Nanobody mutations against acylphosphatase

The target is acylphosphatase (acyP) from Lacticaseibacillus paracasei: MVKLAKQIVVRGRVQGVGFRWATKMIADNLDISGTIENRSDGSVFIQAAGEPLNLAKFVAKVKAGPNPYANVSTYEEQPLEDVPNFRGFQVTG

The starting nanobody, numbered sequentially along its chain: QVQLVESGGGVVQPGRSLRLSCAASGFTFSEMDMGWYRQAPGKQRELVASLSDSGGYTYYADSVKGRFTISRDNSKNTMYLQMNSLKPEDTAVYYCAKNLSYSEPGWGSDYWGQGTQVTVSS

Predicted structure:
């Protein structure tokens, strides 16, 4: 019923290692909606929304690295004050 | 419908070079991270090299760093692996892979080709 939303920036070995697809699979399994994209500075930017317990699980899996090839060295998040009406979890760039 | 076709393997002497190609179809190639894996006899499949959808960010296993170069041509839906200074330890079947999926049944097997054999021997 209540959904929370966050924006997330991760850095490390996060581009070129299948991070975005692995993250999308986790999001889909946890019913997390949002977007994920590579940034030109080498970081990955995520917007994620969902039920609070599932969102916490999603965050934990992202921090741990969503696949064996990724390595998250820094993790930053901020709440999204207005929850966008996302349609599923989409790789946007 | 996804197809990945590896080519360019062969039998070569140590110190020689080979260039592998991976022709991709059935998906939007330019949006995908791609990689090369290899499996030597009696060994587990390992990631050798990967690169981002634009080609701007790459990863190399320590055993090949400085000798192998991964690249892509998004206009031709093709990924390459230039293998220089080949060693007997590089002997393996080489596979290209979409999205660097770990080989879960159904997931990994759907995104791998038949592979191309590389044999480095005197």
């Amino acid at each position: 019923m209540v959904k929370l939303a966050k924006q997330i920036v991760v850095r490390g070995r996060v581009q070129g290692v299948g991070f975005r697809w692995a993250t999308k699979m986790i999001a889909d399994n946890l019913d997390i909606s949002g977007t994920i994209e590579n940034r030109s500075d080498g970081s990955v930017f995520i917007q994620a929304a969902g039920e609070p317990l599932n969102l916490a699980k999603f965050v934990a899996k992202v921090k741990a690295g969503p696949n064996p090839y990724a390595n998250v060295s820094t993790y930053e998040e901020q709440p999204l004050e207005d929850v966008p009406n996302f349609r599923g979890f989409q790789v946007t760039g | 419908q996804v197809q990945l076709v590896e080519s360019g393997g062969g039998v070569v002497q140590p110190g020689r070079s080979l260039r592998l190609s991976c022709a991709a179809s059935g998906f939007t190639f330019s949006e995908m991270d791609m990689g090369w894996y290899r499996q030597a006899p009696g060994k587990q499949r390992e990631l050798v090299a990967s690169l981002s959808d634009s080609g701007g960010y790459t990863y190399y296993a320590d055993s090949v760093k400085g000798r192998f170069t991964i690249s892509r041509d998004n206009s031709k839906n093709t990924m390459y692996l230039q293998m220089n200074s080949l060693k007997p330890e590089d002997t393996a079947v080489y596979y290209c892979a979409k999205n660097l999926s770990y080989s879960e049944p159904g997931w990994g097997s759907d995104y791998w080709g038949q592979g191309t054999q590389v044999t480095v021997s005197s």

All structures and binding effects here come from computer prediction, with none measured in a laboratory.

1. Which way does predicted affinity move with D33Q? Result: Sharply downward. In the starting design, our first reference, CDR1 residue D33 hydrogen-bonds to the target backbone at G16, V17 and G18 and forms a salt bridge with target R20. With glutamine, the binder cannot be placed reliably. This loop probably needs a short, negatively charged side chain.

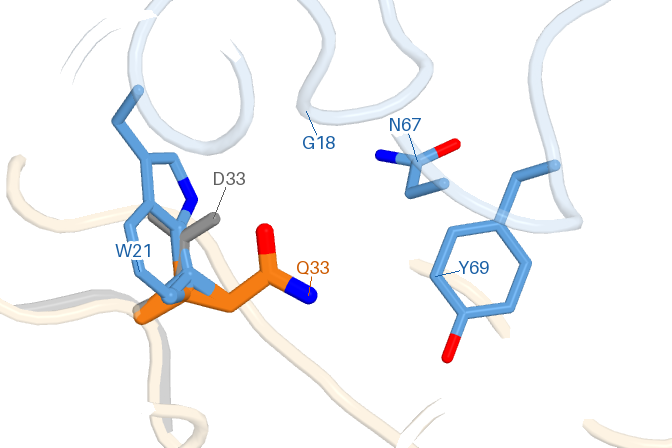
D33Q near target G18, W21, N67 and Y69, with the old side chain overlaid in gray, the new in orange and target residues in blue. Dashes in these pictures mark polar contacts in a single prediction; the text goes by what most predictions agree on, which may be fewer bonds.

2. Before D53G+W107M goes on the order sheet, is it expected to hurt binding? Result: Yes, predicted binding suffers badly. In the reference, D53 in CDR2 makes a salt bridge to target R20, while W107 in CDR3 grazes target M25. The candidate has no dependable binding position. Losing the salt bridge is a plausible cause, but neither mutation is tested alone.

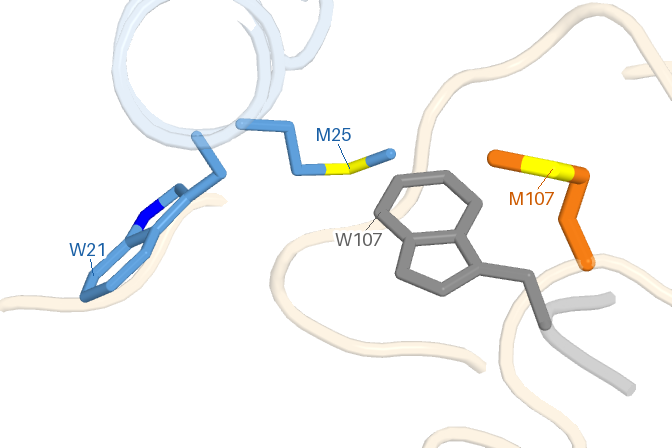
W107M beside target W21 and M25.

3. Would the binder be predicted to bind better or worse after Y59L+N99D? Result: Better, and this becomes the reference. In CDR2, L59 keeps tyrosine's contact with target R13 but here loses V17. In CDR3, D99 rests against target W21 as asparagine does. Binder D53 gains a hydrogen bond to target N38, and binder L100 meets target Y69. Either mutation, or both, could be responsible.

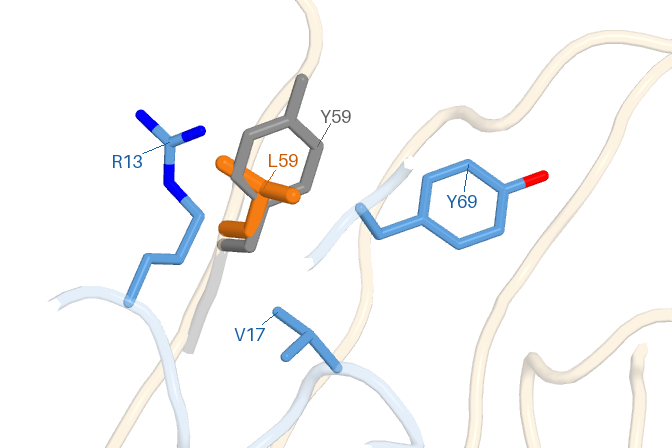
Y59L beside target R13, V17 and Y69.

4. Tighter or looser modelled binding after Y57S? Result: Looser. Y57 in CDR2 lies against target Q15 and G42 and hydrogen-bonds to the G42 backbone. Serine touches and hydrogen-bonds to Q15 but loses G42, probably because it is too short. Binder D53 and D99 also lose their contacts with target N38 and W21, and new contacts elsewhere in CDR3 apparently fail to compensate.

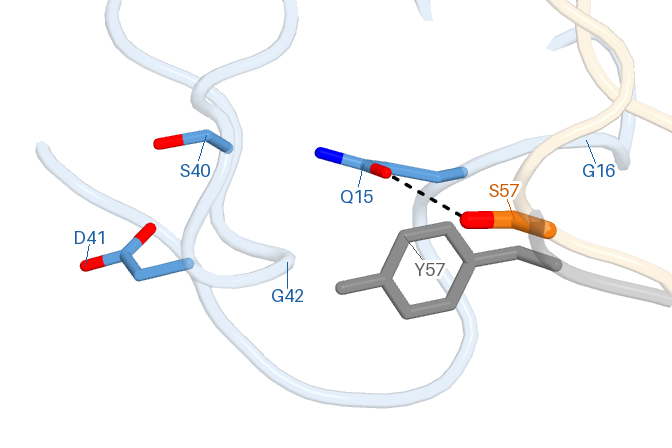
Y57S among target Q15, G16, S40, D41 and G42.

5. Is S101W likely to harm binding? Result: Yes, it is predicted to be very harmful. S101 in CDR3 sits against target A22, and with tryptophan no convincing complex emerges. The large, rigid double ring may not fit there.

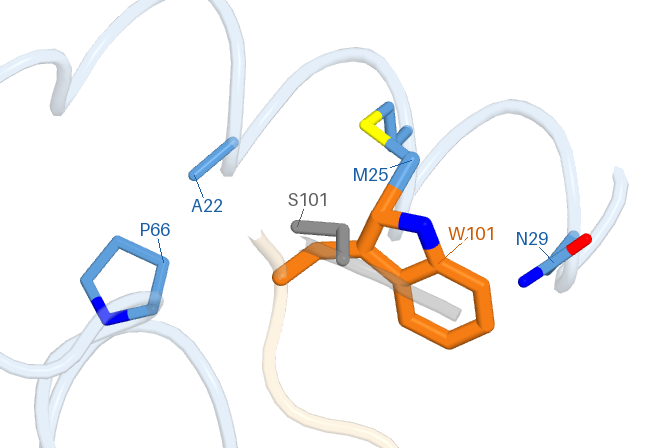
S101W overlaid near target A22, M25, N29 and P66.

6. Which way does computed affinity move with M32W? Result: Nowhere much, so the reference stays. Both side chains at this CDR1 position lean on target W21. Elsewhere, contacts are traded: the hydrogen bond to target Y69, for example, passes from binder Y37 to binder S103. The extra bulk seems tolerated without adding anything.

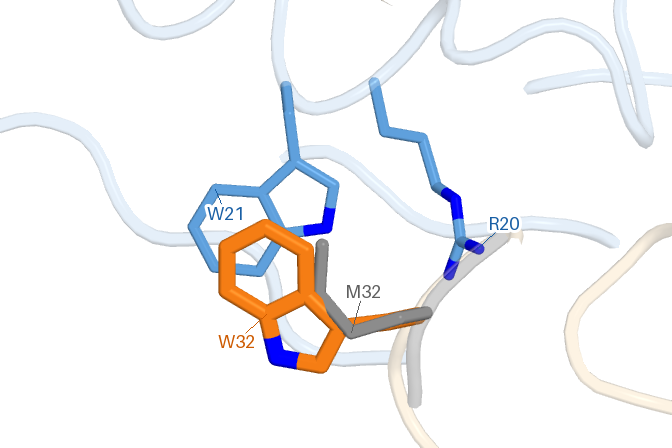
M32W beside target R20 and W21.

7. Before we order M32Y, should we expect it to hurt binding? Result: No, it is predicted to help, and it joins the reference. Tyrosine contacts target W21 just as methionine and tryptophan do, so the contacts do not explain the gain. A single ring may simply fit that surface better.

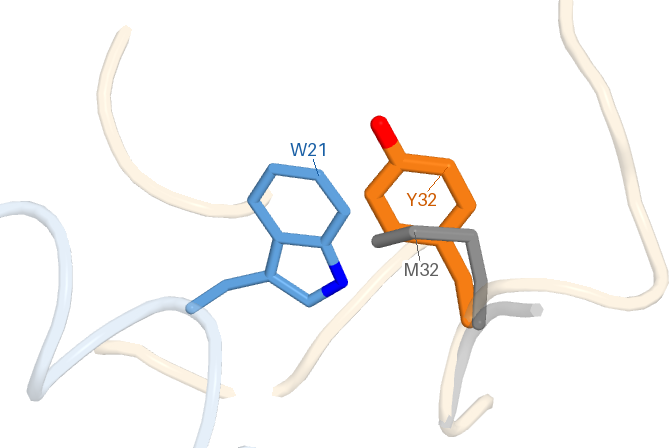
M32Y beside target W21.

8. Would modelled binding be better or worse after S50Y+S52H? Result: Far worse. In the reference CDR2, S50 hydrogen-bonds to the backbone of target G16, and S52 brushes target Q15 and G16. The candidate's placement is uncertain. Rings probably crowd a loop that serines can approach closely, though the pair does not reveal which mutation is at fault.

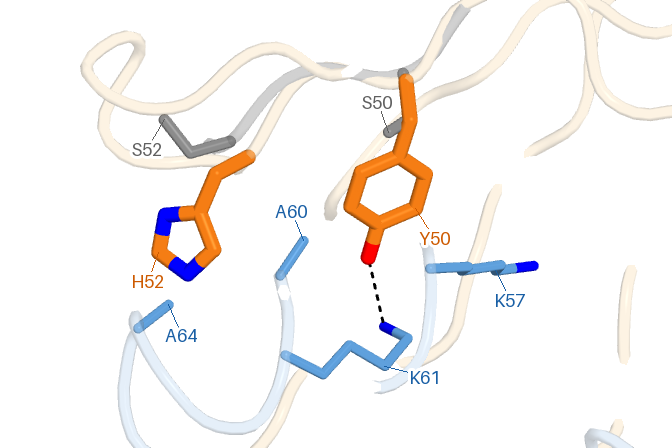
S50Y+S52H overlaid near target K57, A60, K61 and A64.

9. Tighter or looser predicted binding after D33T? Result: Much looser. The reference uses D33 to hold the target's G16 to G18 backbone and R20, and threonine leaves no trustworthy arrangement. Both a longer neutral residue and a compact one fail here, which suggests that aspartate's charged carboxylate is what matters.

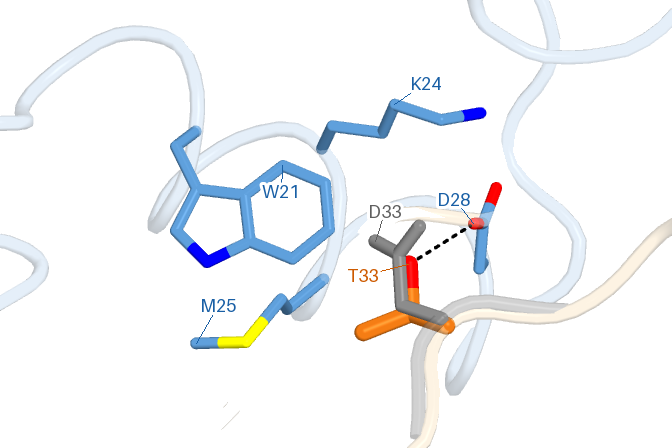
D33T overlaid near target W21, K24, M25 and D28.

10. Is L59D likely to harm binding? Result: Yes, the predicted harm is large. In the current reference, L59 touches target R13 and V17. Aspartate gains a salt bridge with R13 but gives up V17, while binder Y37 and L100 lose their contacts with target Y69. A charge is costly to bury beside valine, and the salt bridge probably cannot repay the lost nonpolar packing.

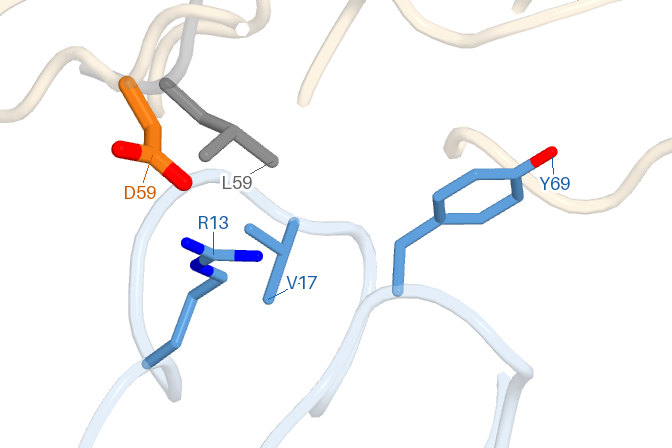
L59D beside target R13, V17 and Y69.

11. Which way does predicted affinity move with S101L+W107Y? Result: Upward, and both CDR3 mutations enter the reference. S101 only skims target A22, M25 and N67 in the previous reference, and L101 just reaches target Y69. Y107 lies against target M25 as tryptophan does. These modest changes neither explain the gain nor show which mutation supplies it.

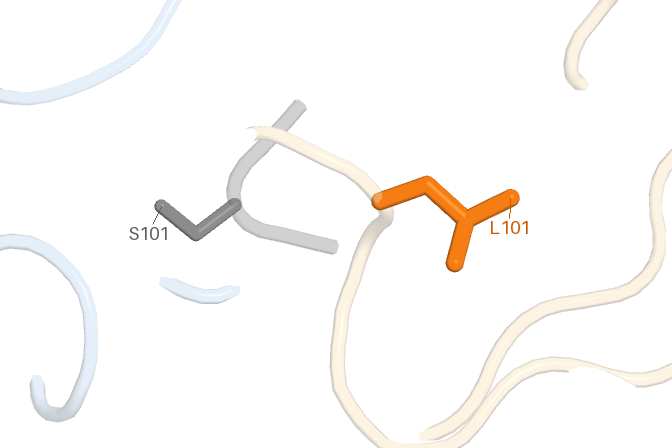
S101L overlaid, with no target residue close enough to draw.

12. Before E104F goes on the order sheet, is it expected to hurt binding? Result: Yes, computed binding suffers. Neither side chain at this CDR3 position makes lasting contact with the target. Binder E31, S52 and Y102 even gain contacts with target R20, Q15 and P66, respectively, so the interface leaves the decline unexplained.

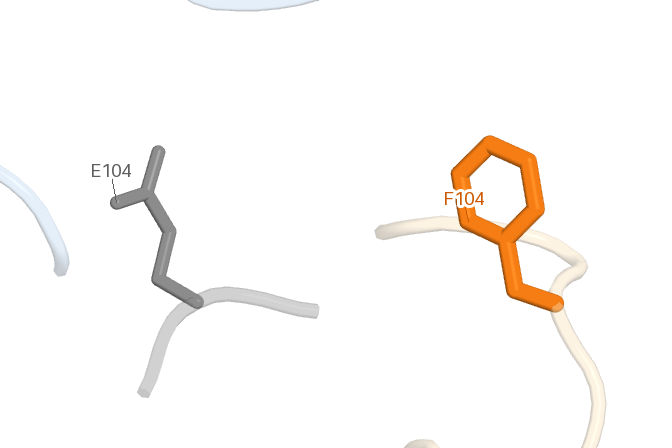
E104F overlaid, with no target residue near enough to show.

13. Would the binder be expected to bind better or worse after S50N+L59I? Result: Far worse. Reference S50 bonds to the target's G16 backbone and L59 covers target R13 and V17, whereas the candidate cannot be positioned with confidence. Both candidates that enlarge S50 fare badly, hinting at a tight space, but isoleucine's different branching could also contribute.

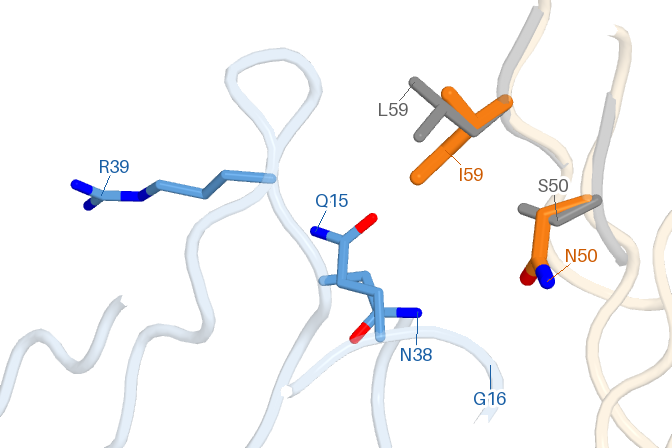
S50N+L59I overlaid near target Q15, G16, N38 and R39.

14. Tighter or looser computed binding after Y102Q+E104M? Result: Looser, so the reference stands. In CDR3, neither Y102 nor Q102 contacts the target consistently, while M104, unlike glutamate, reaches target N67 and P68. Binder S103 and Y107 gain contacts too, but binder D53 loses its hydrogen bond to target N38. That loss, also seen with Y57S, may outweigh the additions.

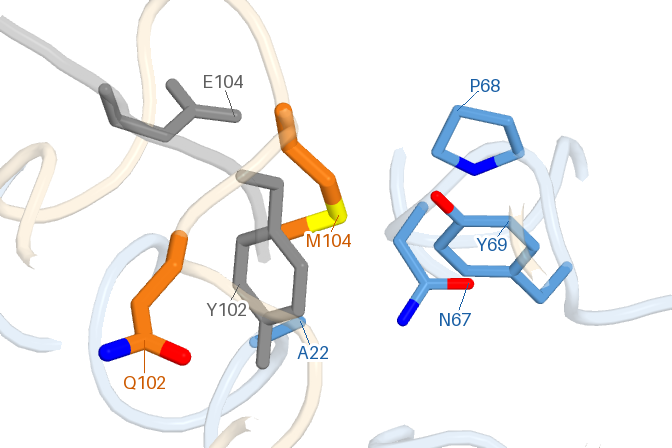
Y102Q+E104M overlaid near target A22, N67, P68 and Y69.

The best design is candidate 11, carrying M32Y+Y59L+N99D+S101L+W107Y. It is predicted to bind far better than the start, and its interface is modelled with moderate confidence.

Its sequence: QVQLVESGGGVVQPGRSLRLSCAASGFTFSEYDMGWYRQAPGKQRELVASLSDSGGYTLYADSVKGRFTISRDNSKNTMYLQMNSLKPEDTAVYYCAKDLLYSEPGYGSDYWGQGTQVTVSS

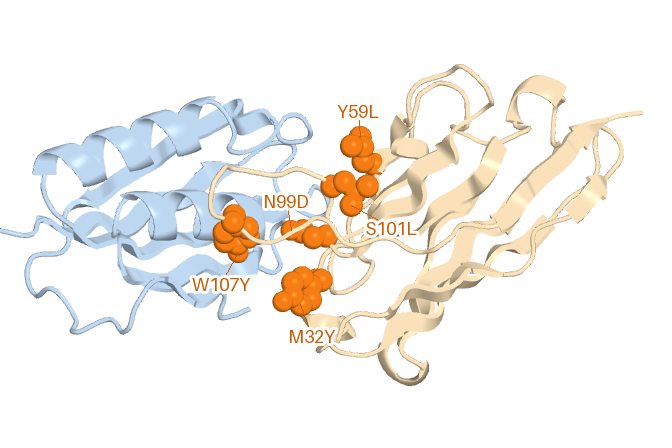
The final complex, with the target pale blue, the binder pale orange and side chains that differ from the start as orange spheres.

What does this target want from a binder? The predictions favor aspartate at binder position 33, facing the target's G16 to G18 loop and R20. They also favor keeping binder Y57, which spans target Q15 and G42. Paired mutations suggest, less firmly, keeping binder D53 acidic for target R20 and N38, and binder S50 and S52 small.

Around that core, the favored design sets binder Y32 and D99 against target W21, nonpolar L59 against target R13 and V17, and Y107 against target M25. Binder L100 and framework residues Y37 and L47 meet target Y69. The predictions argue against neutral replacements for binder D33, serine at 57, aspartate at 59, tryptophan at 101 and probably hydrophobic replacements for E104, even where such mutations add contacts.